Engineer: A tyrosine juts from a helix at the site this antibody Fv faces on its target, the PTS fructose transporter subunit IIB from Enterococcus.

The target sequence is: MTKIVAVTACIAGIAHTYMAKANLEKFAKKKGLDIKVETQGAMGIENKLSISDVSEADVVIFAVDTNVSERGRFDGKPILTVGTSEVVKDGEETIDEAIALINK

The starting Fv is: VH: QVQLQQSGPRLVRPSQTLSLTCAISGDSINREFSFYSWIRQSPSRGLEWLGRTIRHKGFTNKYAVSVESRITVNPDTSRNQFTLQLNSVTPEDTALYYCAREVIDIETLTLEEYWGQGTLVTVSS VL: QSALTQPASVSGSPGQSITISCTGTSSDIGSKTEVHWYQQHPDKAPKVLLYEDDIRASGVSSRFSGSKSGNTASLTISGLQAEDQADYHCQSILEDDIAVFGGGTKLTVL

Structure prediction before any mutation:
């Protein structure tokens, strides 16, 4: 089973961070994919991805409007970077793009 | 059916604190990913967003810069309501005050929106 | 923080299309913000028409559409009808979840 890890990050906002997270989770579930989403926002880091979570992932999604904290955890993984609003408006396309990155 | 019912004074003297209450029926204030806002409207200023409290695990407050030194929005989960307190009011705070609730449905990413009936508050000596 | 700029009034005849603009600074309207549009009939609370720039709220006619380019958002009403006569407000949700309204636009259907 394809495993995705993601980071959603907004400067100080709550709404976009969690809307992006929810939409990624929705479309990964719809496609039968495993996903774990870390949020970085006004409340700090939530659902922080472990070394094993990242190691087991086939692809990383950054759904972000700002820099990702502790970005070095993701070195060596295929990474798709998109904005939070893009994910909210088109989460299925975001998941499809991430899957395509695996297959390249 | 979700409804928002406002209550509070209609006349407040300058320098006093304006306090308004918005009671929610038909759903819990603890509904995850719900947003509880105060908005006011006047002929001279139009609609003005004052602030909100945001429900995700706990509550997080966000306030408009223009009022951030004077405003408090408080959820009261035991009474299923949220309040506005605006300190040190002046006649410029005279307006029709609304409370509003927005809920994001995670499954569909759709917006549910509810407004209170409005409370006209006059600030006058 | 400044209000978003909308024209004070617009008018159109039944069957025409009209567009209401909403302009802000780059921090008020841009790729990291989203715009909501509200319709308000006299003596009523506002009602959301569009959110996230261009998504119609439930039950809103497809005659209403939205777009955003640069620092300007637009509401377009096609096939104008008498019941569209109302005030229209834009609101931008900034990246820190603070919101700001435009000055409002009175639409008259002639």
């Amino acid at each position: 089973m394809t495993k995705i890890v993601a980071v959603t990050a907004c400067i100080a906002g709550i709404a976009h961070t969690y809307m992006a997270k929810a939409n990624l989770e929705k479309f990964a579930k719809k496609k039968g994919l495993d996903i774990k989403v870390e949020t970085q926002g006004a409340m700090g880091i939530e659902n922080k991805l472990s070394i094993s979570d990242v190691s087991e992932a086939d692809v990383v999604i950054f759904a972000v409007d700002t820099n990702v904290s502790e970005r070095g955890r993701f070195d060596g993984k295929p990474i798709l970077t998109v904005g939070t609003s893009e994910v909210v408006k088109d989460g299925e396309e975001t998941i499809d793009e991430a899957i395509a990155l695996i297959n390249k | 059916q979700v409804q928002l019912q406002q209550s509070g004074p209609r006349l407040v003297r300058p320098s006093q604190t304006l306090s308004l209450t918005c009671a929610i029926s038909g759903d819990s204030i603890n509904r995850e990913f719900s947003f509880y806002s105060w908005i006011r409207q006047s002929p001279s200023r139009g609609l003005e967003w004052l602030g909100r409290t945001i429900r995700h695990k706990g509550f997080t407050n966000k306030y408009a810069v223009s009022v951030e030194s004077r405003i408090t929005v408080n959820p009261d989960t035991s009474r299923n309501q949220f309040t506005l307190q605006l300190n040190s009011v002046t006649p410029e705070d005279t307006a029709l005050y609304y409370c509003a609730r927005e809920v994001i449905d995670i499954e569909t990413l759709t917006l549910e929106e509810y407004w209170g009936q409005g409370t006209l508050v006059t600030v006058s000596s | 923080q400044s209000a978003l700029t909308q024209p004070a009034s617009v008018s159109g005849s039944p069957g025409q299309s009209i567009t209401i603009s909403c302009t802000g600074t780059s921090s008020d309207i841009g790729s990291k913000t989203e715009v909501h549009w509200y319709q308000q009939h006299p003596d009523k609370a506002p009602k959301v028409l569009l959110y996230e720039d261009d998504i119609r709220a439930s039950g809103v006619s497809s005659r209403f559409s939205g777009s955003k380019s640069g620092n300007t958002a637009s509401l377009t009403i096609s096939g104008l009808q008498a019941e569209d006569q109302a005030d229209y407000h834009c609101q931008s949700i900034l990246e820190d979840d603070i919101a700001v309204f435009g000055g409002g636009t009175k639409l008259t259907v002639l």

Analyst: That is Y18, near I14, H16 and M19. Numbering is sequential along each chain; binder residues carry VH or VL, and the rest are the target's. Every structure and binding outcome here is computed, not measured.

Engineer: Would VL E34Y likely compromise the binder's hold on the target?

Analyst: Unlikely; the hold is predicted to tighten, and this variant becomes the reference, the best design so far. The CDR-L1 glutamate touches and hydrogen-bonds to H16. Tyrosine does both, rests against A12 and adds hydrogen bonds to D65 and T84, so its longer reach probably helps. Elsewhere, VL D54 gains a salt bridge to K89, and VL D96 a backbone hydrogen bond to I11.

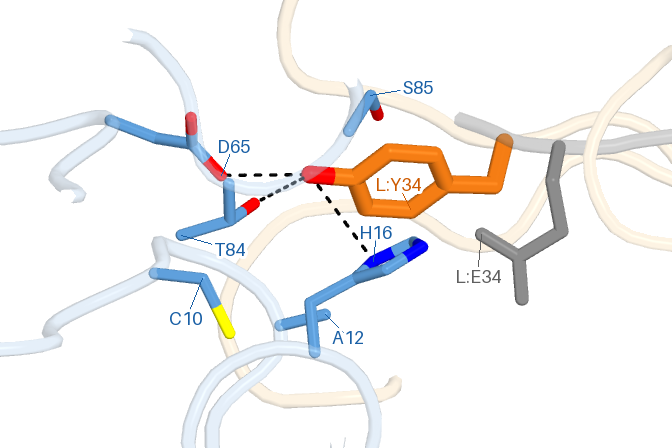
VL E34Y is shown near A12, H16, D65 and T84, with the old side chain gray, the new one orange and target residues blue. These views use one predicted model apiece and draw its polar contacts as dashes; the text follows the consensus of the predictions, so the two can differ.

Engineer: Is the binder worse than the reference after VH F33I?

Analyst: Yes, it is predicted to bind worse. Isoleucine in CDR-H1 still meets Y18, but probably matches its ring less well than phenylalanine does. Although VH H56 gains a hydrogen bond to E46, other binder residues lose contacts with M19, D65 and I11.

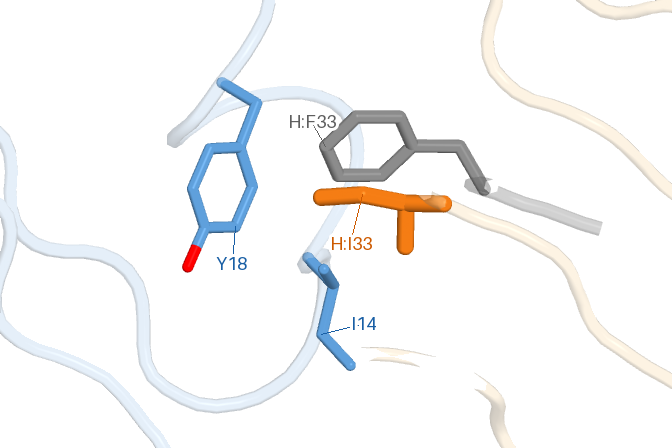
VH F33I is shown with I14 and Y18.

Engineer: Hypothetically, would VH F33V make binding worse or better?

Analyst: Worse, by prediction. Valine gives up Y18 and only grazes I14, suggesting it is too short. Packing by other VH residues against I14, M19 and V88 also disappears.

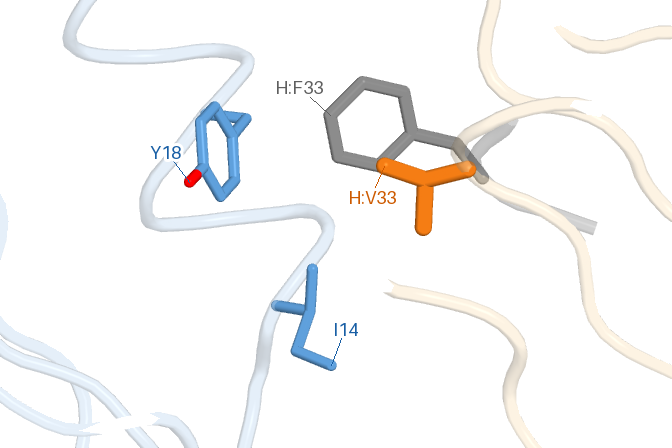
VH F33V is shown with I14 and Y18.

Engineer: Suppose I say VL D54S would impair recognition of the target. True?

Analyst: True, recognition is expected to suffer. The CDR-L2 aspartate pairs with K89, whereas uncharged serine finds no lasting partner. VL K32 also loses its hydrogen bond to the D65 backbone, so either loss may contribute.

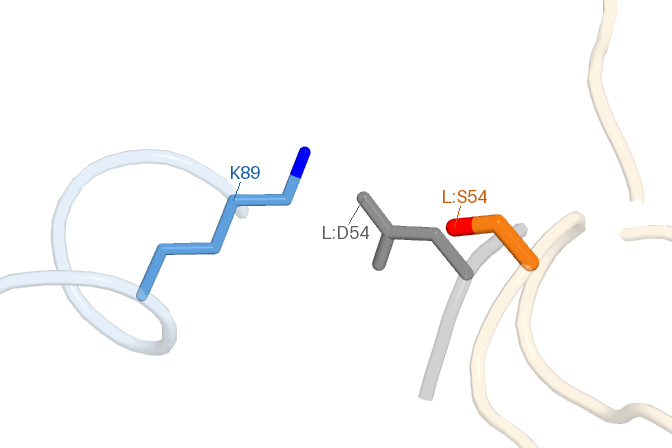
VL D54S is shown with K89.

Engineer: Should VL Y34S go into the affinity-maturation round?

Analyst: No; it seems to undermine predicted binding. Serine only brushes H16, giving up the A12 packing and the hydrogen bonds to H16, D65 and T84. A hydroxyl apparently needs the ring to carry it within reach.

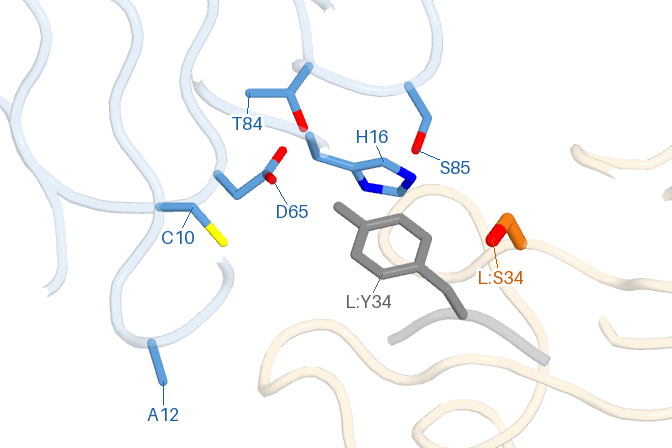
VL Y34S is shown with A12, H16, D65 and T84.

Engineer: Is VH T60E likely to loosen the binder's hold?

Analyst: Unlikely; the modelled hold stays about the same. This CDR-H2 threonine skims M43 and glutamate lies more fully against it, but without evident benefit, so the reference keeps threonine.

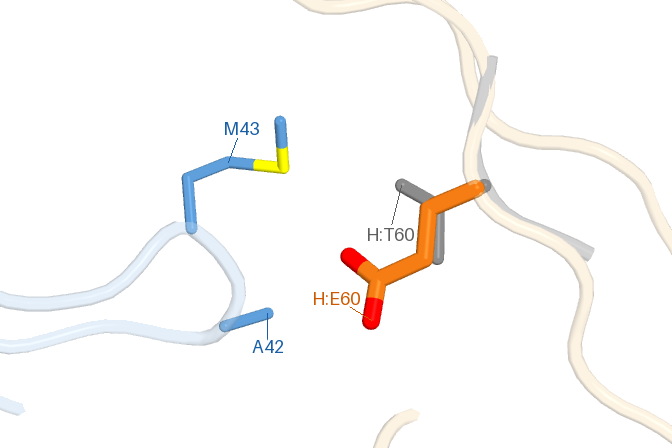
VH T60E is shown with A42 and M43.

Engineer: Does VH F33T leave a worse binder than the reference?

Analyst: Yes, computed binding is worse. Threonine hardly reaches Y18, and the same neighboring contacts with I14, M19 and V88 vanish as with valine. All three branched replacements fall short, which suggests the aromatic ring both covers Y18 and steadies nearby loops.

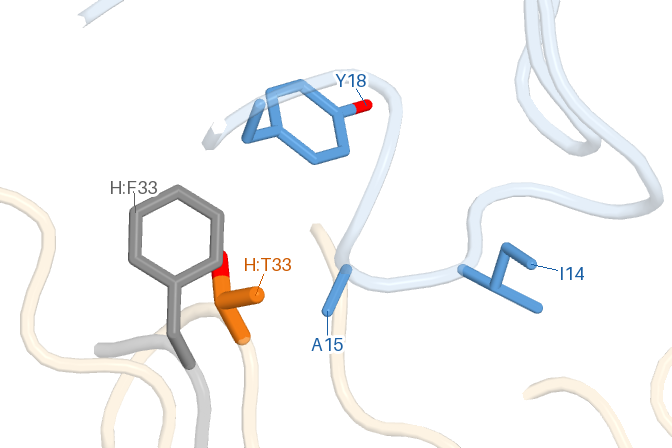
VH F33T is shown with I14, A15 and Y18.

Engineer: Would VH L109M/VL K32N make it worse at binding, or better?

Analyst: Neither, in the predictions, so neither mutation is kept. Methionine in CDR-H3 covers M19 and V88 as leucine does. Asparagine in CDR-L1 stays against I11 and D65 but lacks lysine's hydrogen bond to the D65 backbone. Their separate effects are unknown.

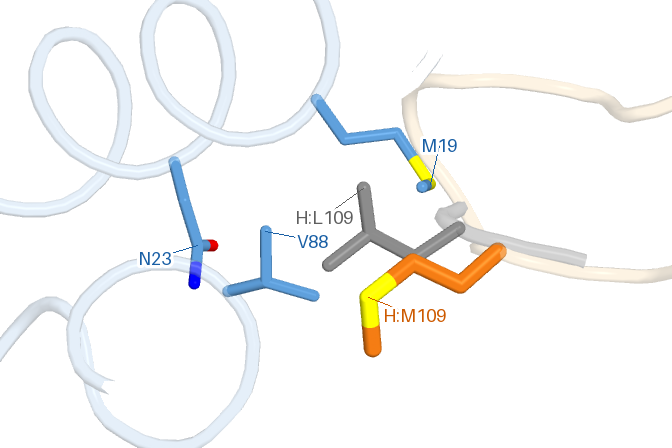
VH L109M is shown with M19, N23 and V88.

Engineer: VH I104W would impair recognition. Is that true?

Analyst: Not true; predicted recognition stays steady. Tryptophan in CDR-H3 sits against A15 and M19 just as isoleucine does, and the VL E52 backbone gains a hydrogen bond to K89. This patch seems to tolerate bulk without rewarding it, and isoleucine stays.

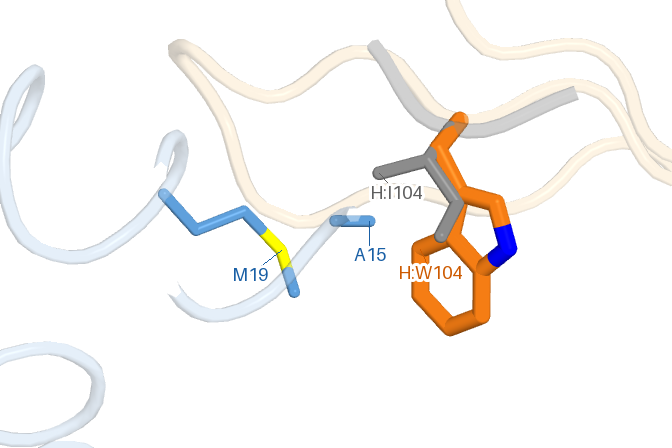
VH I104W is shown with A15 and M19.

Engineer: Does VH K57H belong in affinity maturation?

Analyst: No; it is expected to weaken binding. The CDR-H2 lysine's salt bridge with E46 becomes a hydrogen bond, while VH L109 leaves V88 and VL D96 loses its backbone bond to I11. Histidine may fit poorly here, but with several contacts changing, charge alone cannot be blamed.

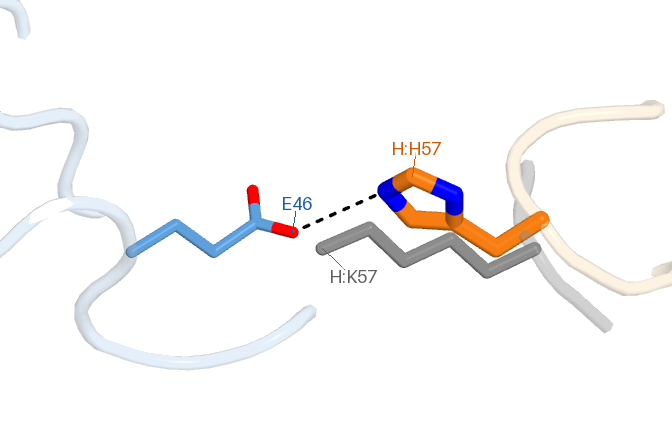
VH K57H is shown with E46.

Engineer: Would VH L111E likely compromise the hold?

Analyst: Unlikely; the computed hold tightens, and this variant becomes the reference. Neither leucine nor glutamate at this CDR-H3 position touches the target consistently. VH I54 loses its packing against I14, and VL Y34 its hydrogen bond to H16, so the contacts do not explain the gain.

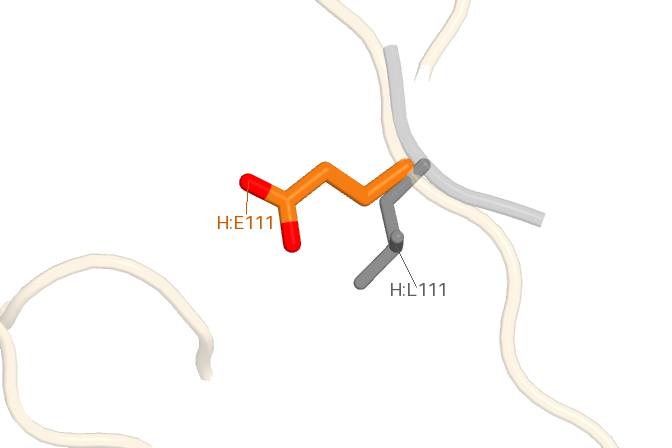
VH L111E is shown with no target residue close enough to draw.

Engineer: Is the binder worse than this reference after VH I54F/VL K32Y?

Analyst: No, it is predicted to bind better, and both mutations join the reference. Where the CDR-H2 isoleucine only grazes I14, phenylalanine lies against I14 and A42. The VL tyrosine keeps lysine's contacts with I11 and D65. VH K57 settles against E46 and VL Y34 regains its H16 hydrogen bond, while VH H56 loses one to Y18. Fuller nonpolar packing is a plausible cause, but the credit belongs to the pair.

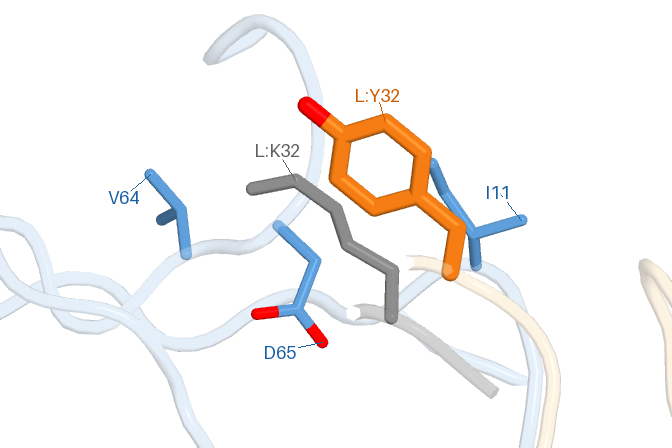
VL K32Y is shown with I11, V64 and D65.

Engineer: Hypothetically, is binding worse or better with VH F54V/H56Y?

Analyst: Far worse, by prediction. Valine keeps I14 but loses A42, while tyrosine reproduces histidine's contacts with Y18, M43 and E46. Elsewhere, contacts with E46, G13 and I11 are lost, and gains at A15, D65 and K89 do not compensate. The missing phenylalanine ring is a suspect, though this variant cannot separate the mutations.

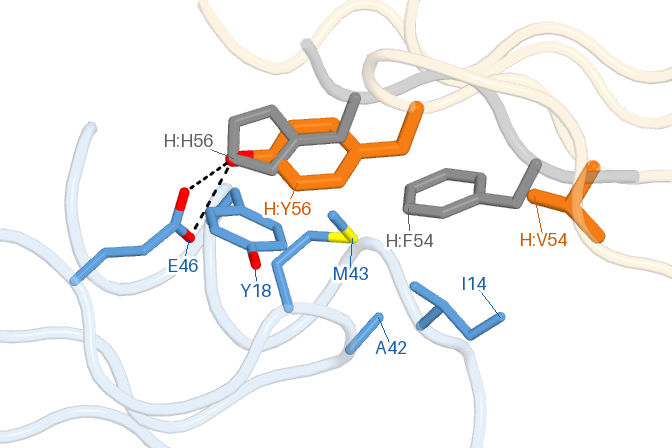
VH F54V/H56Y is shown with I14, Y18, A42, M43 and E46.

Engineer: VH F54L alone would impair recognition. True?

Analyst: True, and the predicted loss is large. Leucine also touches I14 but misses A42. Again VH K57 loses its packing against E46 and VL Y34 against G13, although VH H56 recovers its Y18 hydrogen bond. Being hydrophobic is apparently insufficient; spanning I14 and A42 seems to take the ring.

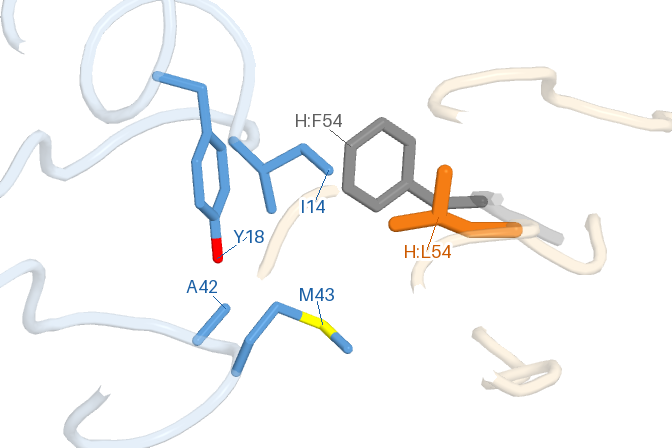
VH F54L is shown with I14, Y18, A42 and M43.

Engineer: Should the maturation round include VH K57M?

Analyst: It is optional; predicted binding seems unaffected, and lysine stays. Methionine gives up the E46 salt bridge and leans on M43 instead. That nonpolar contact may compensate in a way histidine's hydrogen bond does not, though the two variants start from different references.

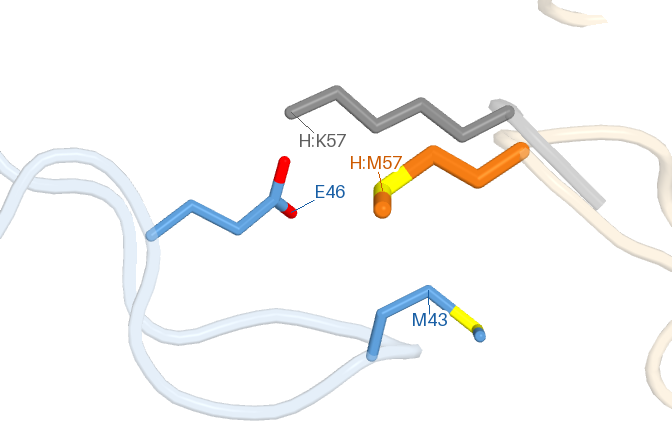
VH K57M is shown with M43 and E46.

Engineer: Which design ranks highest overall?

Analyst: The one carrying VH I54F/L111E and VL K32Y/E34Y. It is predicted to bind far better than the start, and its interface is modelled with confidence.

Its sequence is: VH: QVQLQQSGPRLVRPSQTLSLTCAISGDSINREFSFYSWIRQSPSRGLEWLGRTFRHKGFTNKYAVSVESRITVNPDTSRNQFTLQLNSVTPEDTALYYCAREVIDIETLTEEEYWGQGTLVTVSS VL: QSALTQPASVSGSPGQSITISCTGTSSDIGSYTYVHWYQQHPDKAPKVLLYEDDIRASGVSSRFSGSKSGNTASLTISGLQAEDQADYHCQSILEDDIAVFGGGTKLTVL

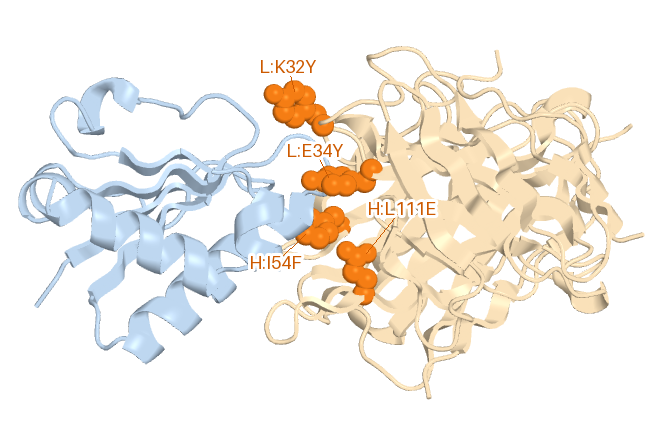
The whole final complex is shown with the target pale blue, the binder pale orange and side chains that differ from the start as orange spheres.

Engineer: What does this target want from a binder?

Analyst: The predictions favor aromatic rings at three positions: VH F33 against Y18, VH F54 across I14 and A42, and VL Y34 against A12, G13 and H16, with hydrogen bonds to H16 and S85 in the final model. Around M19, VH positions 104 and 109 supply hydrophobic side chains whose exact shape seems less critical. VH H56 and VH K57 engage E46, while VL Y32 and VL residues 95 to 97 line the stretch from I11 to I14.

They also favor lysine or methionine over histidine at VH 57, aspartate over serine at VL 54 and, for unclear reasons, glutamate over leucine at VH 111. Above all, they argue against trading those three rings for smaller side chains.